Side-chain replacements in a minibinder against a Labrys cytoplasmic protein

The target is a cytoplasmic protein from Labrys, or possibly one domain of it: MRTTLVAWAVQPVSSRGEVANHGLRHEDAKMAYSREMLERAHRQTTNHRQELEKSASCGCFYCCQTFTVAKIEEWIDDEEGTALCPYCGIDSLIGSASGYPVNDREFLQAMHKLWFE

The starting binder is: DEDEVIDEIIEILRFLLRSKDPDNFKEARKEIHDILKEHGISSKRVVKRLRKEVRQPKYPDYEKLFELFRKVMSPNKSRKRANLEKVIELIKKE

Predicted structure:
Amino acid sequence: MRTTLVAWAVQPVSSRGEVANHGLRHEDAKMAYSREMLERAHRQTTNHRQELEKSASCGCFYCCQTFTVAKIEEWIDDEEGTALCPYCGIDSLIGSASGYPVNDREFLQAMHKLWFE
Amino acid sequence: DEDEVIDEIIEILRFLLRSKDPDNFKEARKEIHDILKEHGISSKRVVKRLRKEVRQPKYPDYEKLFELFRKVMSPNKSRKRANLEKVIELIKKE
Repeated sequence: MRTTLVAWAVQPVSSRGEVANHGLRHEDAKMAYSREMLERAHRQTTNHRQELEKSASCGCFYCCQTFTVAKIEEWIDDEEGTALCPYCGIDSLIGSASGYPVNDREFLQAMHKLWFE
Repeated sequence: DEDEVIDEIIEILRFLLRSKDPDNFKEARKEIHDILKEHGISSKRVVKRLRKEVRQPKYPDYEKLFELFRKVMSPNKSRKRANLEKVIELIKKE
């Protein structure tokens, strides 16, 4: 008797075959991040000092680290200030106040792939 | 040896500076990125090395190399254009 199959047997066959896992919402099959969204997010990587100072956290899409804004030590002296990542030194930071999911490693990895690969 | 890998990256930057061809930036960025990834070395260590060398003002070559590294690795195209003009201006002073 296999009590571990009760959950999947109640669910419409999600574990029985390659095609039978369609009991799930189709939203789960979508790309998490479109190219268009990633391109918009990129606009928040420069001249963003005020936005970063309002951010609870920020993410670097070169090294894919997430950290608090207090960790930022160096800024490019442009019109509003552009932060350098304290771990990799690259101007690839986006603050959480932007509304982008900077704490999601998959978001940072998608950004990395688009801009550095 | 990490220092040897960083030396290799610095030599790529010297070659790019001597070539005076900004179209090589994309190829240089890819090569530098691949080297760092292959050896598991943070680009911060390149920045630290270059910044250490720049603290000696009589060695203006490292100031140019530091600025060039930032331009090459930056994901921001508008910054590359403006910074390239500064690099070219520094080269002309030699």

All structures and outcomes here are computed predictions about the interface, not measurements.

Step 1 makes K44L+R70K+S74K in the binder. K44 lies against target P86, Y87 and C88, with backbone hydrogen bonds, R70 grazes target I76 and L84, and S74 hydrogen-bonds to target D91. The result is a large predicted loss. The model cannot place this variant reliably, perhaps because two contact sites are disturbed at once.

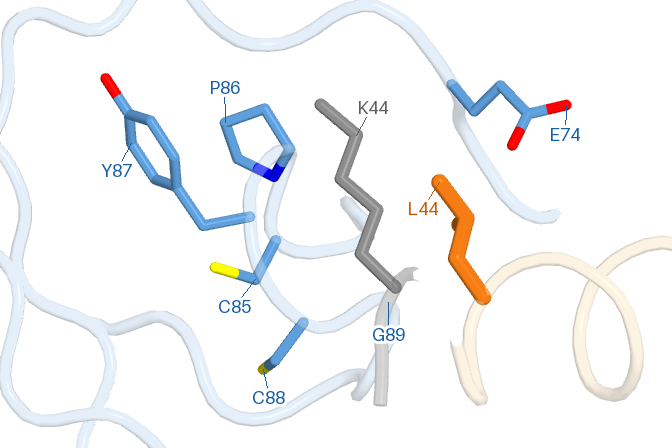
K44L near target P86, Y87 and C88, with the old side chain gray, the new one orange and target residues blue. Throughout, dashed lines are the polar contacts of just the one model drawn; the text follows the consensus of the predictions, so the two can differ.

Step 2 tries R51Y+S74E+R79K on the starting design. R51 forms a salt bridge with target E74, S74 bonds to target D91, and R79 pairs with target D78 and D91. By the model, this variant is far less likely to bind. Its position is uncertain, but removing one positive charge and adding a negative one probably suits these acidic partners poorly.

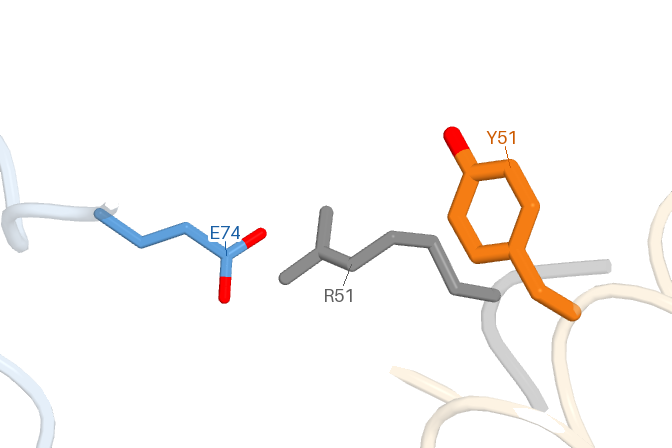
R51Y overlaid on the earlier pose, beside target E74.

Step 3 is K44A+P75A+N76T. K44 covers target P86 to C88, P75 nestles against target F61, D91, S92 and F116, and N76 hydrogen-bonds to target H42, T45 and D91. A large predicted loss follows. No dependable complex emerges, plausibly because all three side chains shrink and fill less of the interface.

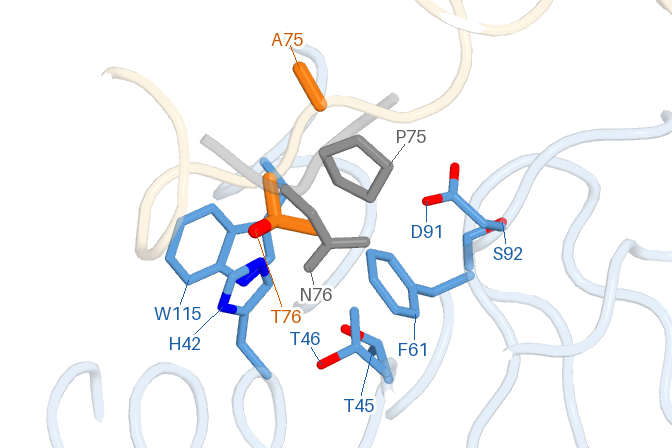
P75A+N76T overlaid on the earlier pose, near target H42, T45, F61 and D91.

Step 4 makes R29Y+K30R+S43P. R29 brushes target W115 and F116, K30 has no steady partner, and S43 hydrogen-bonds to the backbone of target C88. This brings a large predicted gain, and the variant becomes the running best. Y29 rests on target F116 and bonds to its backbone, P43 sits against target Y62 and I90, and R30 finds no firm contact. The binder shifts, giving up N76's bonds to target H42 and T45 and P75's contact with target S92. The new rings on nonpolar surface probably outweigh those costs, though the credit cannot be divided.

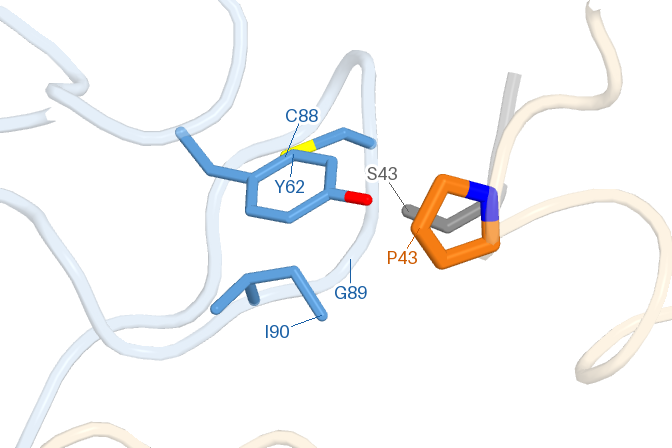
S43P among target Y62, C88, G89 and I90.

Step 5 adds K20G+E27Y+K77P, at binder positions with no steady target contact. The variant is more likely to bind, by the model, and takes over as the running best. Only P77 reaches the target, grazing H42, while a shift in pose returns binder P75 to target S92. The contacts explain little, though proline may stiffen the start of the binder's last helix.

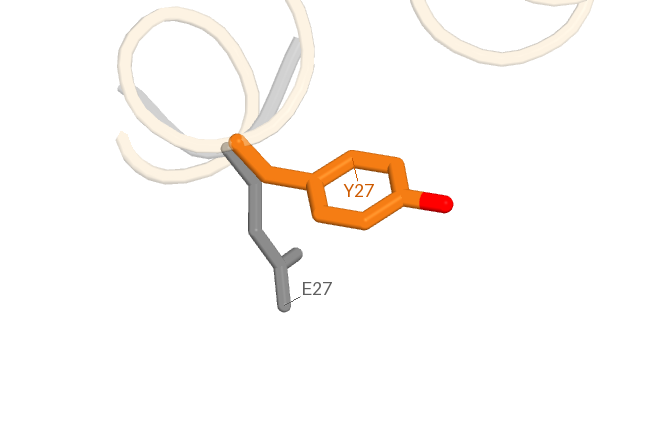
E27Y, with no target residue close enough to draw.

Step 6 tries H33V+P75W+N76Y. H33 touches and hydrogen-bonds to target Y62, P75 sits by target F61 and F116, and N76 leans on target T46. The predicted loss is large. With no trustworthy pose, one can only infer that two bulky aromatics crowd the binder's loop while valine forfeits the bond to target Y62.

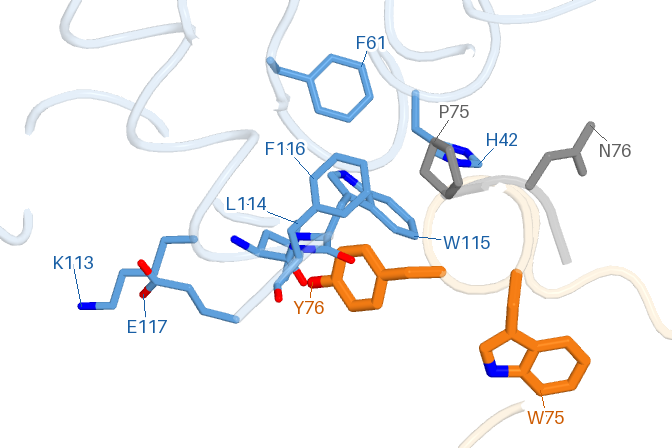
P75W+N76Y overlaid on the earlier pose, near target H42, F61, W115 and F116.

Step 7 is R30F+M73V+N76L. R30 skims target F116 and E117, M73 lies on target Y62 and I90, and N76 meets target T46. The model finds this variant much less likely to bind. It gives no clear placement, and short, branched valine may lack methionine's reach.

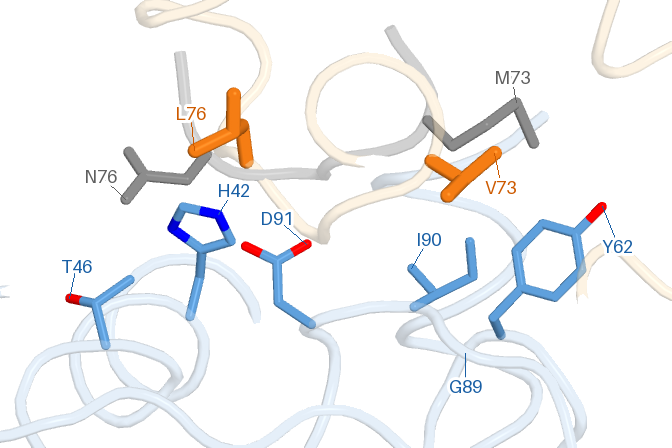
M73V+N76L overlaid on the earlier pose, near target T46, Y62 and I90.

Step 8 makes Y29R+K44L+P75N. Y29 holds target F116, K44 lines target P86 to C88, and P75 contacts target H42, F61, D91, S92 and F116. The outcome is a predicted loss. R29 still touches target F116, L44 keeps target Y87 and C88 but loses P86, and N75 hydrogen-bonds to target H42, T45 and D91 while leaving F116. As the pose shifts, binder M73, N76 and R79 lose contact with target I90, T46 and I76, respectively. The extra hydrogen bonds apparently do not repay the lost packing.

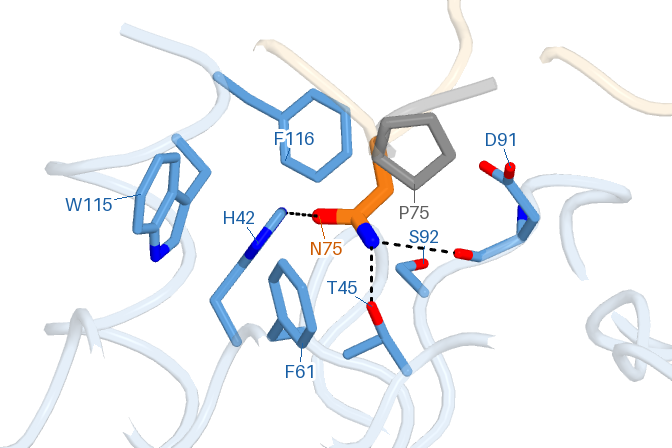
P75N among target H42, T45, F61, D91 and F116.

Step 9 tries L36M+R51Q+P77K. L36 lightly touches target Y62, R51 pairs with target E74, and P77 grazes target H42. This design is less likely to bind, by the model. M36 and K77 make only glancing contacts, neutral Q51 has no steady partner, and binder R79 loses a hydrogen bond it had formed with target T82. The missing salt bridge is a plausible cause, though it is not tested alone.

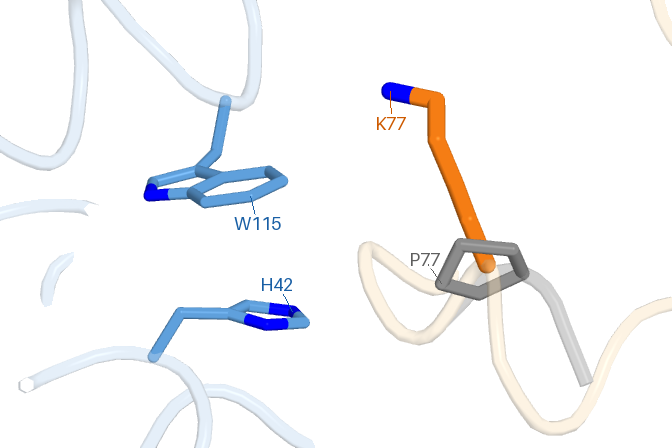
P77K near target H42 and W115.

Step 10 is Y29W+S42W+S74K. Y29 bonds to the backbone of target F116, S42 skims target Y87 and C88, and S74 bonds to target D91. It produces a large predicted loss. W29 keeps its packing but not the bond, W42 presses on target Y62, C63 and C88, and K74 forms a salt bridge with target D91. Yet the binder moves, with H33 no longer packed against target Y62, nor P75 against target F61 and D91. The larger side chains seem to win contacts by displacing established ones.

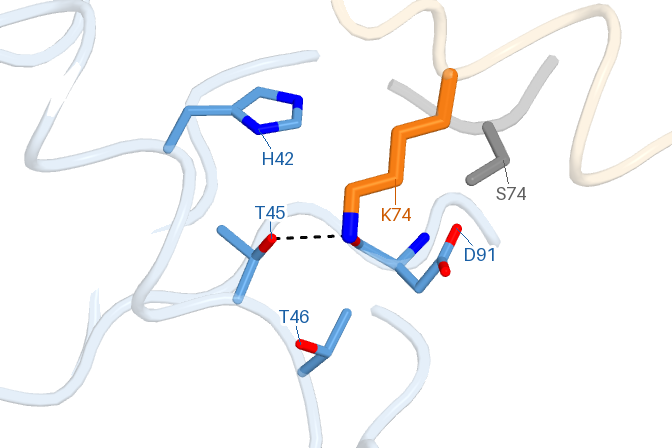
S74K near target H42, T45, T46 and D91.

Step 11 makes M73I+S74H+R79I. M73 covers target Y62 and I90, S74 bonds to target D91, and R79 engages target I76, D78, T82 and D91. By the model, binding becomes far less likely. The pose is unresolved, but isoleucine cannot supply arginine's salt bridges, and histidine may crowd serine's place.

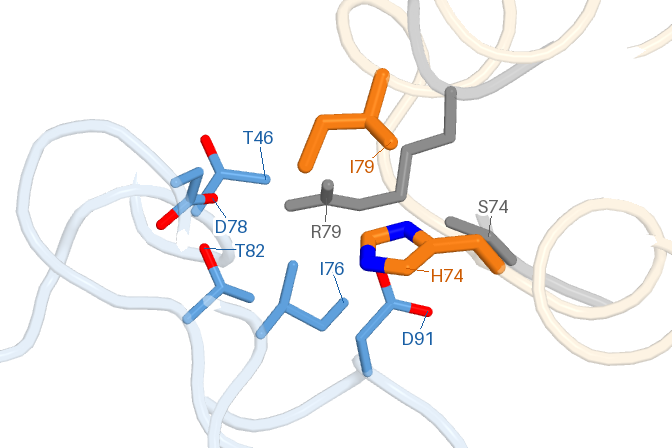
R79I+S74H overlaid on the earlier pose, near target I76, D78, T82 and D91.

Step 12 tries R30Q+K37L+R51Y. R30 brushes target F116 and E117, K37 brushes target H112 and E117, and R51 pairs with target E74. A large predicted loss results. None of the new residues holds a steady contact. Three positive charges near target glutamates are gone, which suggests that even loosely held charges may help.

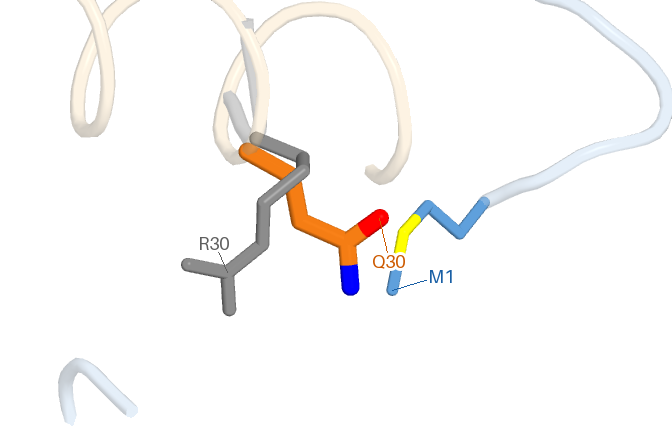
R30Q near target M1, with the old binder overlaid on the new pose.

Step 13 is H33N+K37S+M73R. H33 and M73 both meet target Y62, M73 also touches target I90, and K37 lies near target E117. The variant is much less likely to bind, by the model. R73 keeps both partners and bonds to target Y62, but N33 and S37 have no steady contacts. The binder shifts toward target W8 and V10, pulling Y29 off target F116 and P43 off target Y62. A charge on this largely nonpolar patch, together with the loss of histidine's ring, may unseat it.

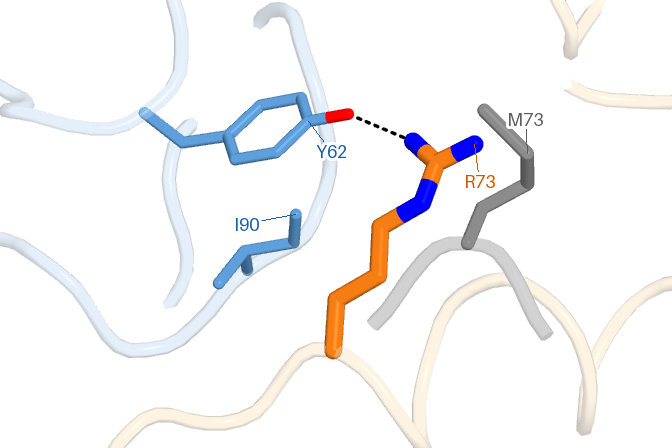
M73R beside target Y62 and I90, with the old binder overlaid on the new pose.

Step 14 makes L36Q+R70V+P75R. L36 grazes target Y62, R70 has no steady partner, and P75 tucks against target F61 and F116. The model predicts a large loss. It finds no convincing arrangement, and long, charged arginine is probably a poor substitute for proline's compact ring.

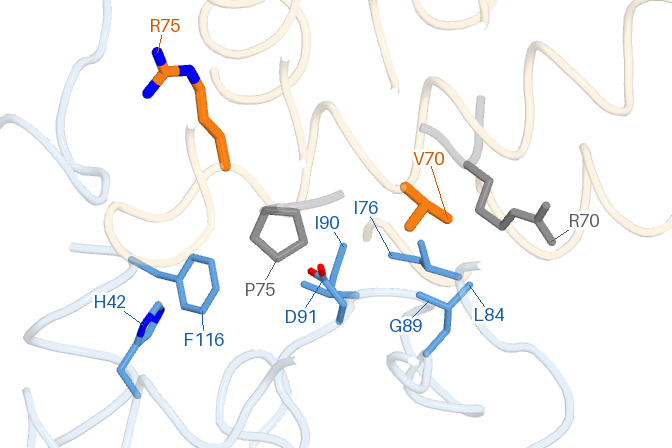
P75R+R70V near target H42, I76, D91 and F116.

Step 15 tries P43L+R70Q+S74V. P43 rests on target Y62 and I90, R70 is free of steady contacts, and S74 bonds to target D91. Binding is far less likely, by the model. The placement is unreliable, but valine lacks serine's hydroxyl, and leucine may be too large for proline's site.

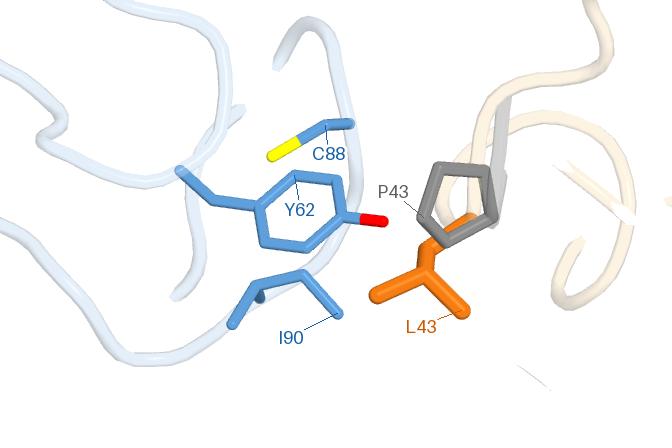
P43L overlaid on the earlier pose, near target Y62, C88 and I90.

Step 16 is H33I+P43F+P75H. H33 and P43 both contact target Y62, while P75 meets target F61 and F116. This gives a large predicted loss. No firm pose is found, perhaps because both prolines give way to bigger rings and isoleucine cannot bond to target Y62.

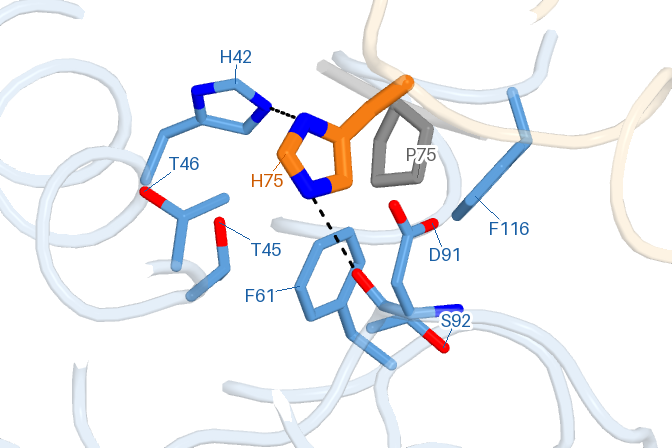
P75H among target H42, F61, D91, S92 and F116.

Step 17 makes L36M+K44P+R79N. L36 skims target Y62, K44 shares a backbone hydrogen bond with target C88, and R79 pairs with target D78 and D91. The predicted loss is large. The complex is poorly defined, but likely reasons are that proline has no backbone NH to donate and asparagine has no charge.

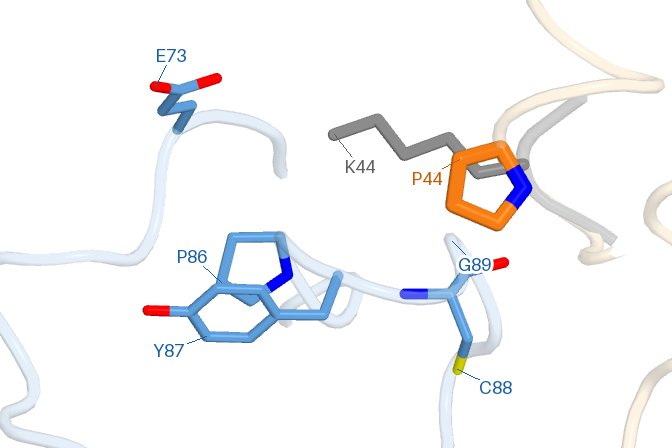
K44P overlaid on the earlier pose, near target P86, Y87, C88 and G89.

The best design overall is that of step 5, carrying K20G+E27Y+R29Y+K30R+S43P+K77P. Its interface is confidently modelled, and it is predicted to be far more likely to bind than the start. Its sequence is: DEDEVIDEIIEILRFLLRSGDPDNFKYAYREIHDILKEHGISPKRVVKRLRKEVRQPKYPDYEKLFELFRKVMSPNPSRKRANLEKVIELIKKE

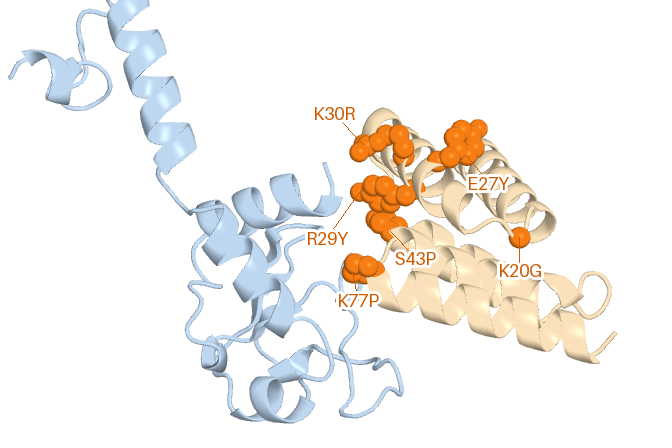
The final complex, with the target pale blue, the binder pale orange and side chains that differ from the start as orange spheres.

Because replacements always come in threes, preferences at single positions remain inferences. The predictions favor close, largely nonpolar packing on target Y62 and I90, supplied by a compact proline at binder 43 and a flexible methionine at 73, with H33 adding a ring and a hydrogen bond to target Y62. On target F116 they favor a tyrosine at binder 29 and a proline at 75, which also meets target F61.

At the acidic sites, the predictions favor binder R51 for target E74, binder R79 for target D78 and D91, and a small hydroxyl at binder 74 for target D91. Binder K44 supplies packing and backbone bonds along target P86 to C88, and binder N76 rests on target T46. The model argues against removing positive charges near target acids, adding bulk at binder 43 or 74 to 76, placing proline at 44, and gaining new contacts at the expense of established packing.